# Side-chain replacements in a minibinder against a HigB family toxin

The target was a type II toxin-antitoxin system HigB family toxin from Cyanophyceae.

Target sequence: MELIGQYQLRKDAAKYGDTHRTIEAWMRVVEEAEWSNITQVRKTYPSADYVKGRTVFNIKGNSYRLITVIDYSLQIIVYETFLTHAEYDKYQF

Starting binder: QDLIEEFRREAERLFRKAIKRPSSFERIRELMERYYRSAAKLAREEGDPEEYERLERAFERFADRLRRLERRMASQ

Computed backbone of the complex, before any changes:
Amino acid sequence: MELIGQYQLRKDAAKYGDTHRTIEAWMRVVEEAEWSNITQVRKTYPSADYVKGRTVFNIKGNSYRLITVIDYSLQIIVYETFLTHAEYDKYQF
Amino acid sequence: QDLIEEFRREAERLFRKAIKRPSSFERIRELMERYYRSAAKLAREEGDPEEYERLERAFERFADRLRRLERRMASQ
């Protein structure tokens, strides 16, 4: 898929010292993927969830939430924001 | 800097998709707008008003180019 917002994702995740390798691996998986639906996303990321038009990935177990918008027909995924678990509990979609 | 350079690159990529898939103009604009909001938020957080303005102009240029393309395709 075409991943949009890589610079913003890197900058946001870099605020936390333990995320770099996981985020780079996630980006590589996304760029190589040809997901057609959330079921296919979940084959790679079983904890991925769809919430109010966003696809949410868990990063470093439950430590972080990576919020995206996916268009399967266009094969585009757009980075929205990167949150701790606590921030996600307060996040308004 | 790197943010505006990547933003301009992605805007060009999305514009090329719109050329190939004119029925997706509104969806492509919506996706680019979400990306713009994320980039503009980062520029605000970093306290960089010049970068914020460059992003705004780049997004406005993209939206205008897309509108003109849509009009051209509708006249065919």
């Amino acid at each position: 898929m075409e991943l949009i917002g890589q610079y913003q994702l890197r900058k946001d995740a870099a605020k936390y010292g333990d995320t770099h390798r996981t985020i780079e691996a996630w980006m590589r998986v996304v760029e190589e993927a040809e997901w057609s639906n959330i079921t296919q996303v979940r084959k790679t990321y079983p904890s991925a969830d769809y919430v109010k038009g966003r696809t949410v990935f868990n990063i470093k177990g439950n430590s972080y939430r990576l919020i995206t918008v996916i268009d399967y027909s266009l094969q585009i995924i757009v980075y929205e924001t990167f949150l701790t678990h606590a921030e996600y509990d307060k996040y308004q979609f | 800097q790197d943010l505006i350079e990547e933003f301009r690159r992605e805007a060009e990529r999305l514009f090329r998709k719109a050329i190939k898939r004119p029925s997706s103009f509104e969806r492509i604009r919506e996706l680019m707008e979400r990306y713009y909001r994320s980039a503009a938020k980062l520029a605000r957080e970093e306290g960089d008003p010049e970068e914020y303005e460059r992003l705004e102009r780049a997004f406005e240029r993209f939206a205008d180019r897309l509108r003109r393309l849509e009009r051209r395709m509708a006249s065919q």

All structures and binding changes described here were computed, and none was measured.

## Round 1: position 46

Replacing E with Y at binder position 46 lowered predicted affinity. E46, in the second helix, had formed a salt bridge with target K11, whereas the uncharged ring only grazed target K15. Losing the charge pair was the likely cost.

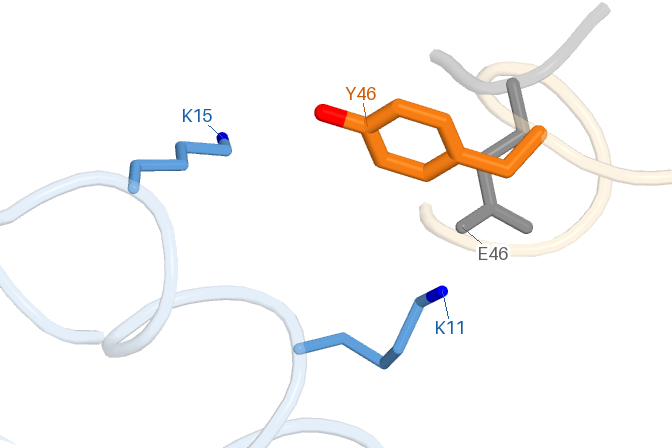
E to Y at position 46 near target K11 and K15, with the old side chain gray, the new one orange and target residues blue. Throughout, dashed lines are the polar contacts of just the one model drawn; the discussion ignores those that don't recur across predictions.

## Round 2: positions 10, 31, 34 and 46

With E to D at position 10, L to F at 31, R to K at 34 and E to D at 46, predicted affinity fell sharply. Binder F31 traded target I76 for V69 and D71. Binder K34 lost the salt bridge to target E80 but remained near the like-charged R54. Binder D46 kept its salt bridge, and D10 gained a backbone hydrogen bond to target G5. No single replacement could be blamed.

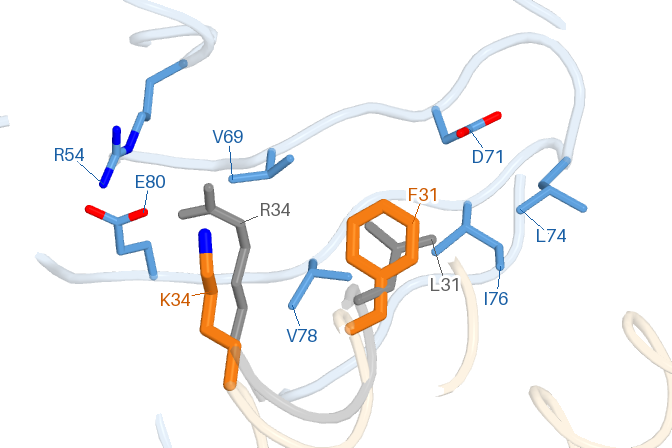
L to F at position 31 and R to K at 34, with target R54, V69, I76 and E80.

## Round 3: positions 6, 10, 28 and 35

Combining E to D at position 6, E to R at 10, I to L at 28 and Y to L at 35 caused a large fall in predicted affinity. The binder shifted, and its R10 formed salt bridges with target E2 and E31. However, binder L35 lost the ring's packing against target I4, G5 and Q8, and binder K17 lost its salt bridge to target E2. These losses may have outweighed the new charge pairs.

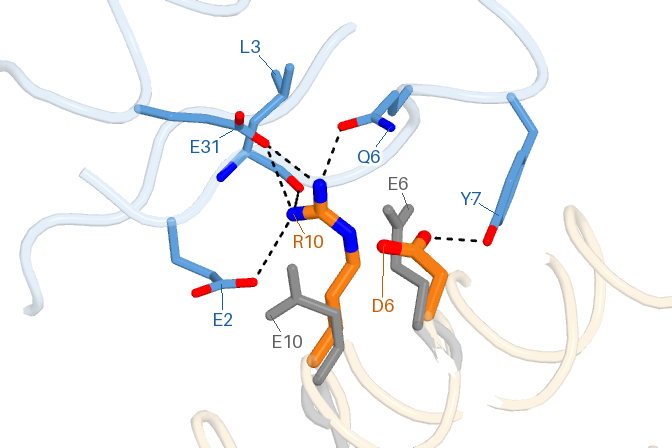
E to R at position 10 and E to D at 6 near target E2, Q6, Y7 and E31, with the old binder overlaid on the new pose.

## Round 4: position 38

Predicted affinity dropped steeply after S to Y at position 38. The small serine in the second helix had only brushed the target. Tyrosine lay against target Q8, Y79, E80 and T81 and hydrogen-bonded to D12. These gains did not explain the fall, although the site may have had little room for a ring.

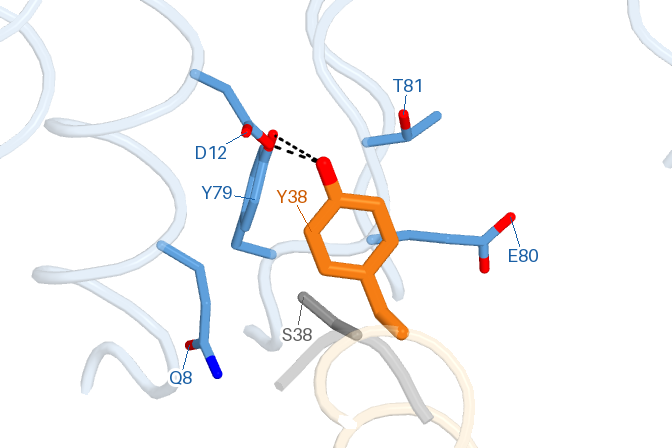
S to Y at position 38, with target Q8, D12, Y79, E80 and T81.

## Round 5: positions 14, 39, 41 and 42

The replacements L to S at position 14, A to E at 39, K to E at 41 and L to M at 42 greatly reduced predicted affinity. No reliable binding arrangement emerged. In the current lead, binder L14 covered target I4 and binder A39 met target Q8, so polar or charged substitutes could have disrupted either contact.

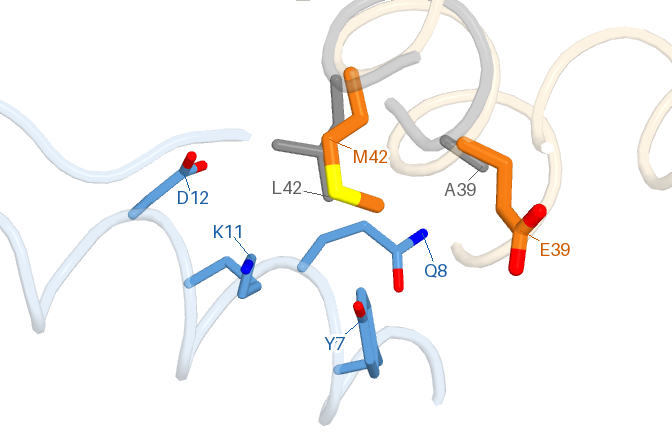
L to M at position 42 and A to E at 39, overlaid on the earlier pose near target Y7, Q8, K11 and D12.

## Round 6: positions 6, 27, 31 and 35

After E to M at position 6, R to E at 27, L to I at 31 and Y to F at 35, predicted affinity was far lower. The binder's placement was again uncertain. Methionine could not reproduce the side-chain hydrogen bonding available to binder E6, and E27 put a negative charge where arginine had paired with target D71. Neither effect was isolated.

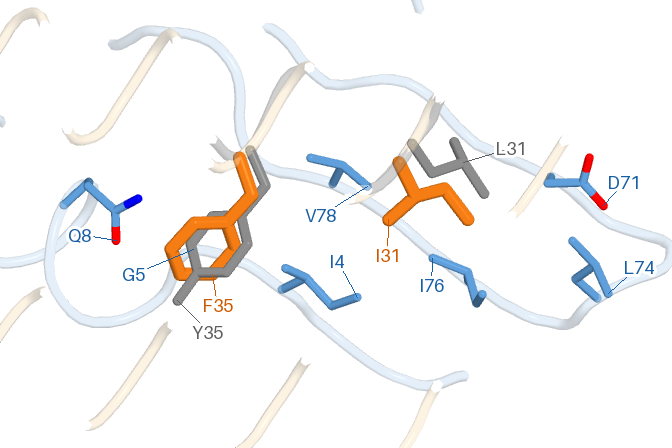
L to I at position 31 and Y to F at 35, overlaid on the earlier pose near target I4, G5, I76 and V78.

## Round 7: positions 3, 24, 35 and 39

A large fall in predicted affinity followed L to K at position 3, S to T at 24, Y to F at 35 and A to S at 39. Binder K3 lost target Y7, while F35 and S39 both lost target Q8. Binder T24 still met target L74, but neighboring R21 no longer hydrogen-bonded to target S73. The cost may have been spread across these sites.

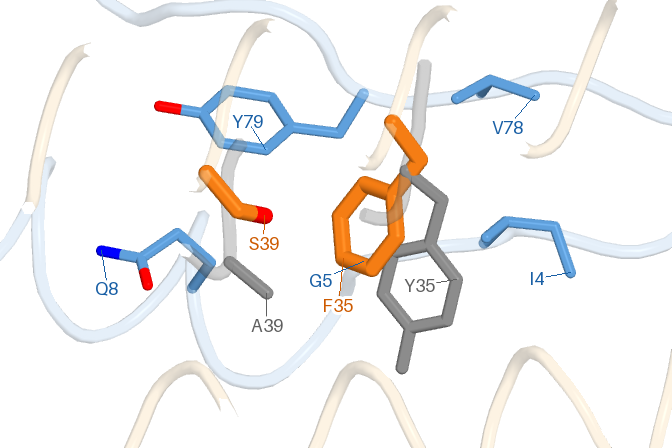
Y to F at position 35 and A to S at 39, with target I4, G5, Q8 and V78.

## Round 8: position 14

On its own, L to H at position 14 cut predicted affinity severely. The complex could not be modelled with confidence. Leucine in the first helix had rested against target I4, a nonpolar strand residue that probably suited a polar ring poorly.

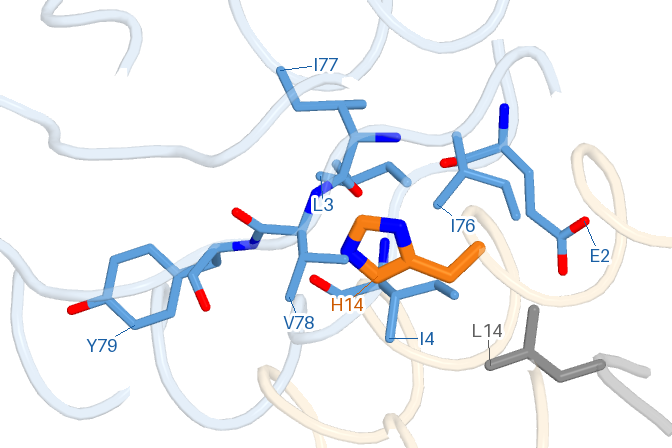
L to H at position 14, overlaid on the earlier pose near target I4, I76 and V78.

## Round 9: position 31

L to V at position 31 sent predicted affinity sharply down. Leucine in the second helix had spanned target I76 and V78, but the shorter valine reached only V78. Binder S24 also lost target L74. Nonpolar character without sufficient reach appeared inadequate here.

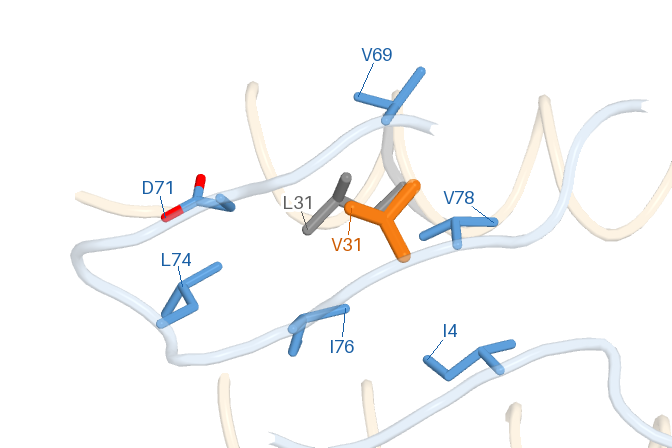
L to V at position 31, with target L74, I76 and V78.

## Round 10: position 39

Predicted affinity fell heavily with A to K at position 39. No dependable placement was found. Alanine had sat against target Q8, where a long, charged side chain probably could not be accommodated.

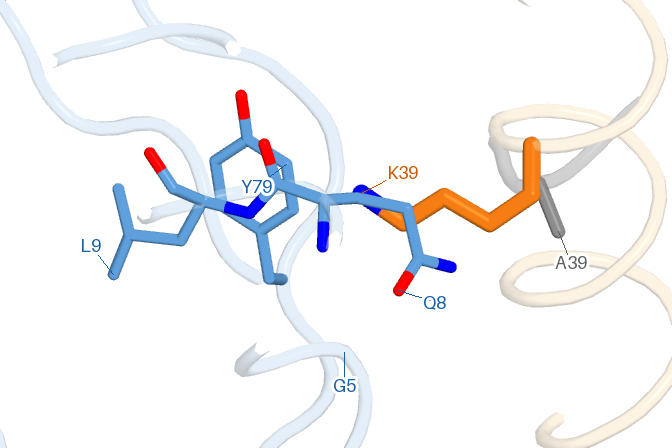
A to K at position 39, overlaid on the earlier pose near target G5, Q8, L9 and Y79.

## Round 11: position 34

R to V at position 34 raised predicted affinity. Arginine in the second helix had paired with target E80 but lay near the positive target R54. Valine gave up that salt bridge and packed against target V69, V78 and E80. Relief of repulsion and better nonpolar packing, neither offered by lysine in round 2, plausibly explained the rise. This variant became the current lead.

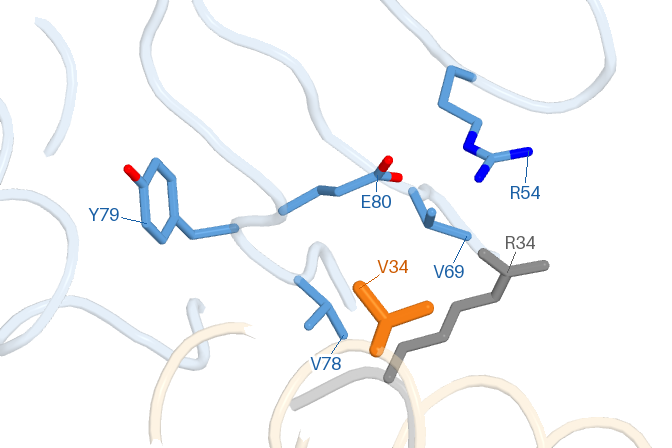
R to V at position 34, with target R54, V69, V78 and E80.

## Round 12: positions 3, 10, 13 and 42

With L to G at position 3, E to K at 10, R to Y at 13 and L to M at 42, predicted affinity rose. Binder K10 turned a repulsion with target E2 into a salt bridge and hydrogen-bonded to the target L3 backbone. Binder R13 and K17 had paired with that glutamate. Now Y13 lay against target E2 and I76, while K17 met target L74. Binder G3 and M42 largely gave up target Y7. Credit could not be divided, and all four replacements entered the current lead.

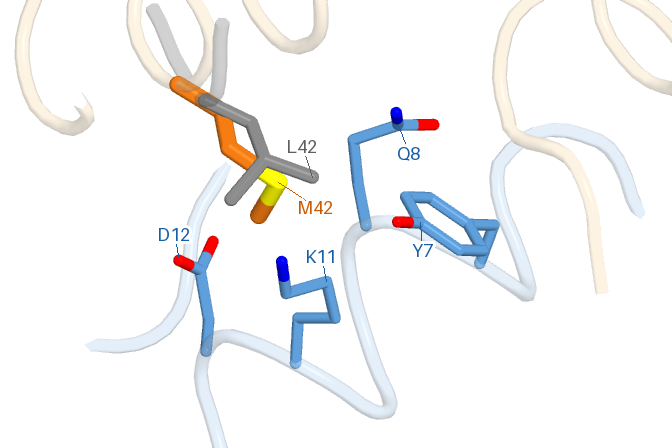
L to M at position 42, with target Y7, Q8, K11 and D12.

## Round 13: positions 6, 10, 13 and 31

Together, E to D at position 6, K to S at 10, Y to E at 13 and L to R at 31 lowered predicted affinity substantially. Binder S10 lost the salt bridge to target E2, and binder E13 brought a like charge beside it. Binder D6 lost its hydrogen bond to the target Y7 backbone. Binder R31 paired with target D71 but left V78, apparently offering too little compensation.

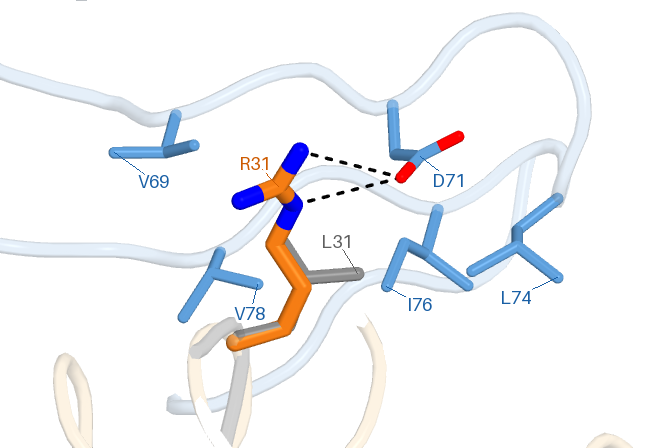
L to R at position 31, with target V69, D71, I76 and V78.

## Round 14: positions 14, 38, 42 and 46

Predicted affinity fell far below that of the current lead after L to M at position 14, S to N at 38, M to Y at 42 and E to W at 46. Binder M14 added target I76, and Y42 exchanged target Q8 for Y7. Binder N38 lost the hydrogen bond that serine had by then formed with the target E80 backbone, and W46 lost the salt bridge to target K11. Both polar losses may have contributed.

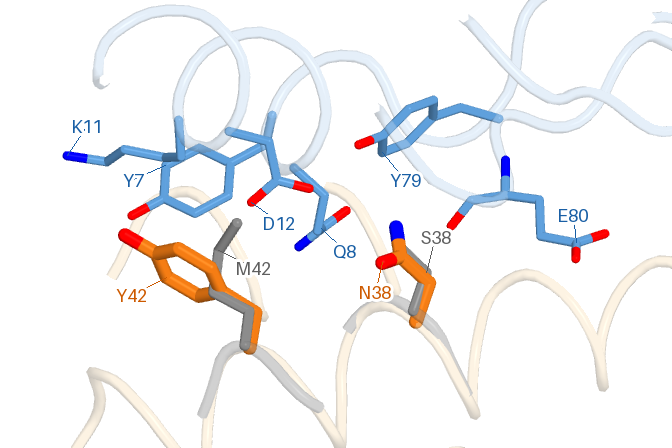
M to Y at position 42 and S to N at 38, with target Y7, Q8, K11, Y79 and E80.

## Round 15: position 7

F to V at position 7 produced a steep fall in predicted affinity. Phenylalanine had made no persistent target contact, and valine only skimmed target Q8. Binder E6 lost its hydrogen bond to target Y7, suggesting that the ring had helped position the first helix indirectly.

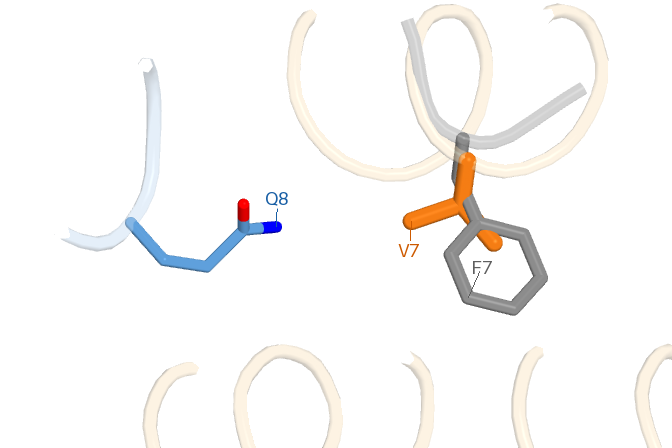
F to V at position 7, with target Q8.

## Round 16: position 35

Y to H at position 35 left predicted affinity essentially unchanged. Histidine lost target G5 but kept I4, while binder E6 gained contact with target Q6. A smaller ring seemed tolerable, but the current lead was retained.

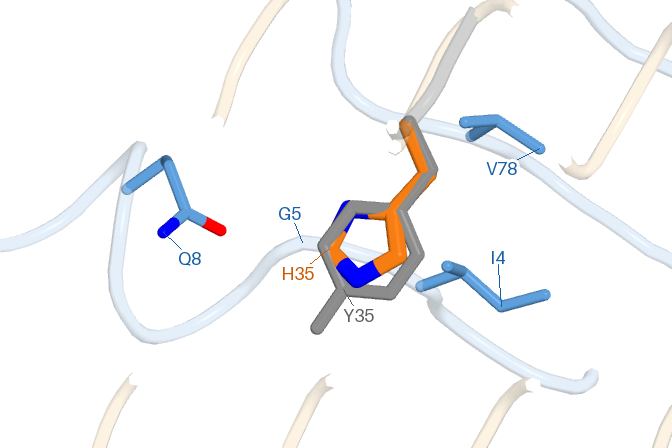
Y to H at position 35, with target I4, G5, Q8 and V78.

## The resulting design

The best design came from round 12 and retained V34 from round 11. Its predicted affinity exceeded that of the starting binder, and its interface was modelled with confidence.

Final binder: QDGIEEFRRKAEYLFRKAIKRPSSFERIRELMEVYYRSAAKMAREEGDPEEYERLERAFERFADRLRRLERRMASQ

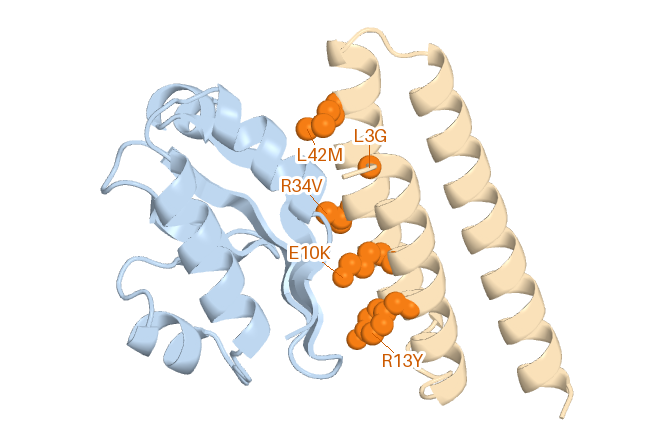
The final complex, with the target pale blue, the binder pale orange and side chains differing from the start as orange spheres.

The predictions favored nonpolar cover for the target's strands: binder L14 and a ring at 35 against I4, binder L31 across I76 and V78, and binder V34 against V69 and V78. They also favored small residues at binder positions 38 and 39, and keeping F7 despite its lack of steady target contact.

Around this patch, the favored design paired binder K10, R27 and E46 with target E2, D71 and K11, respectively, and hydrogen-bonded binder E6 and R21 to target Y7 and S73. Of these, only E46 was tested alone. The predictions argued against a polar residue at binder position 14, a shorter one at 31, bulk at 38 or 39, positive charge near target R54 and, more tentatively, negative charge near target E2.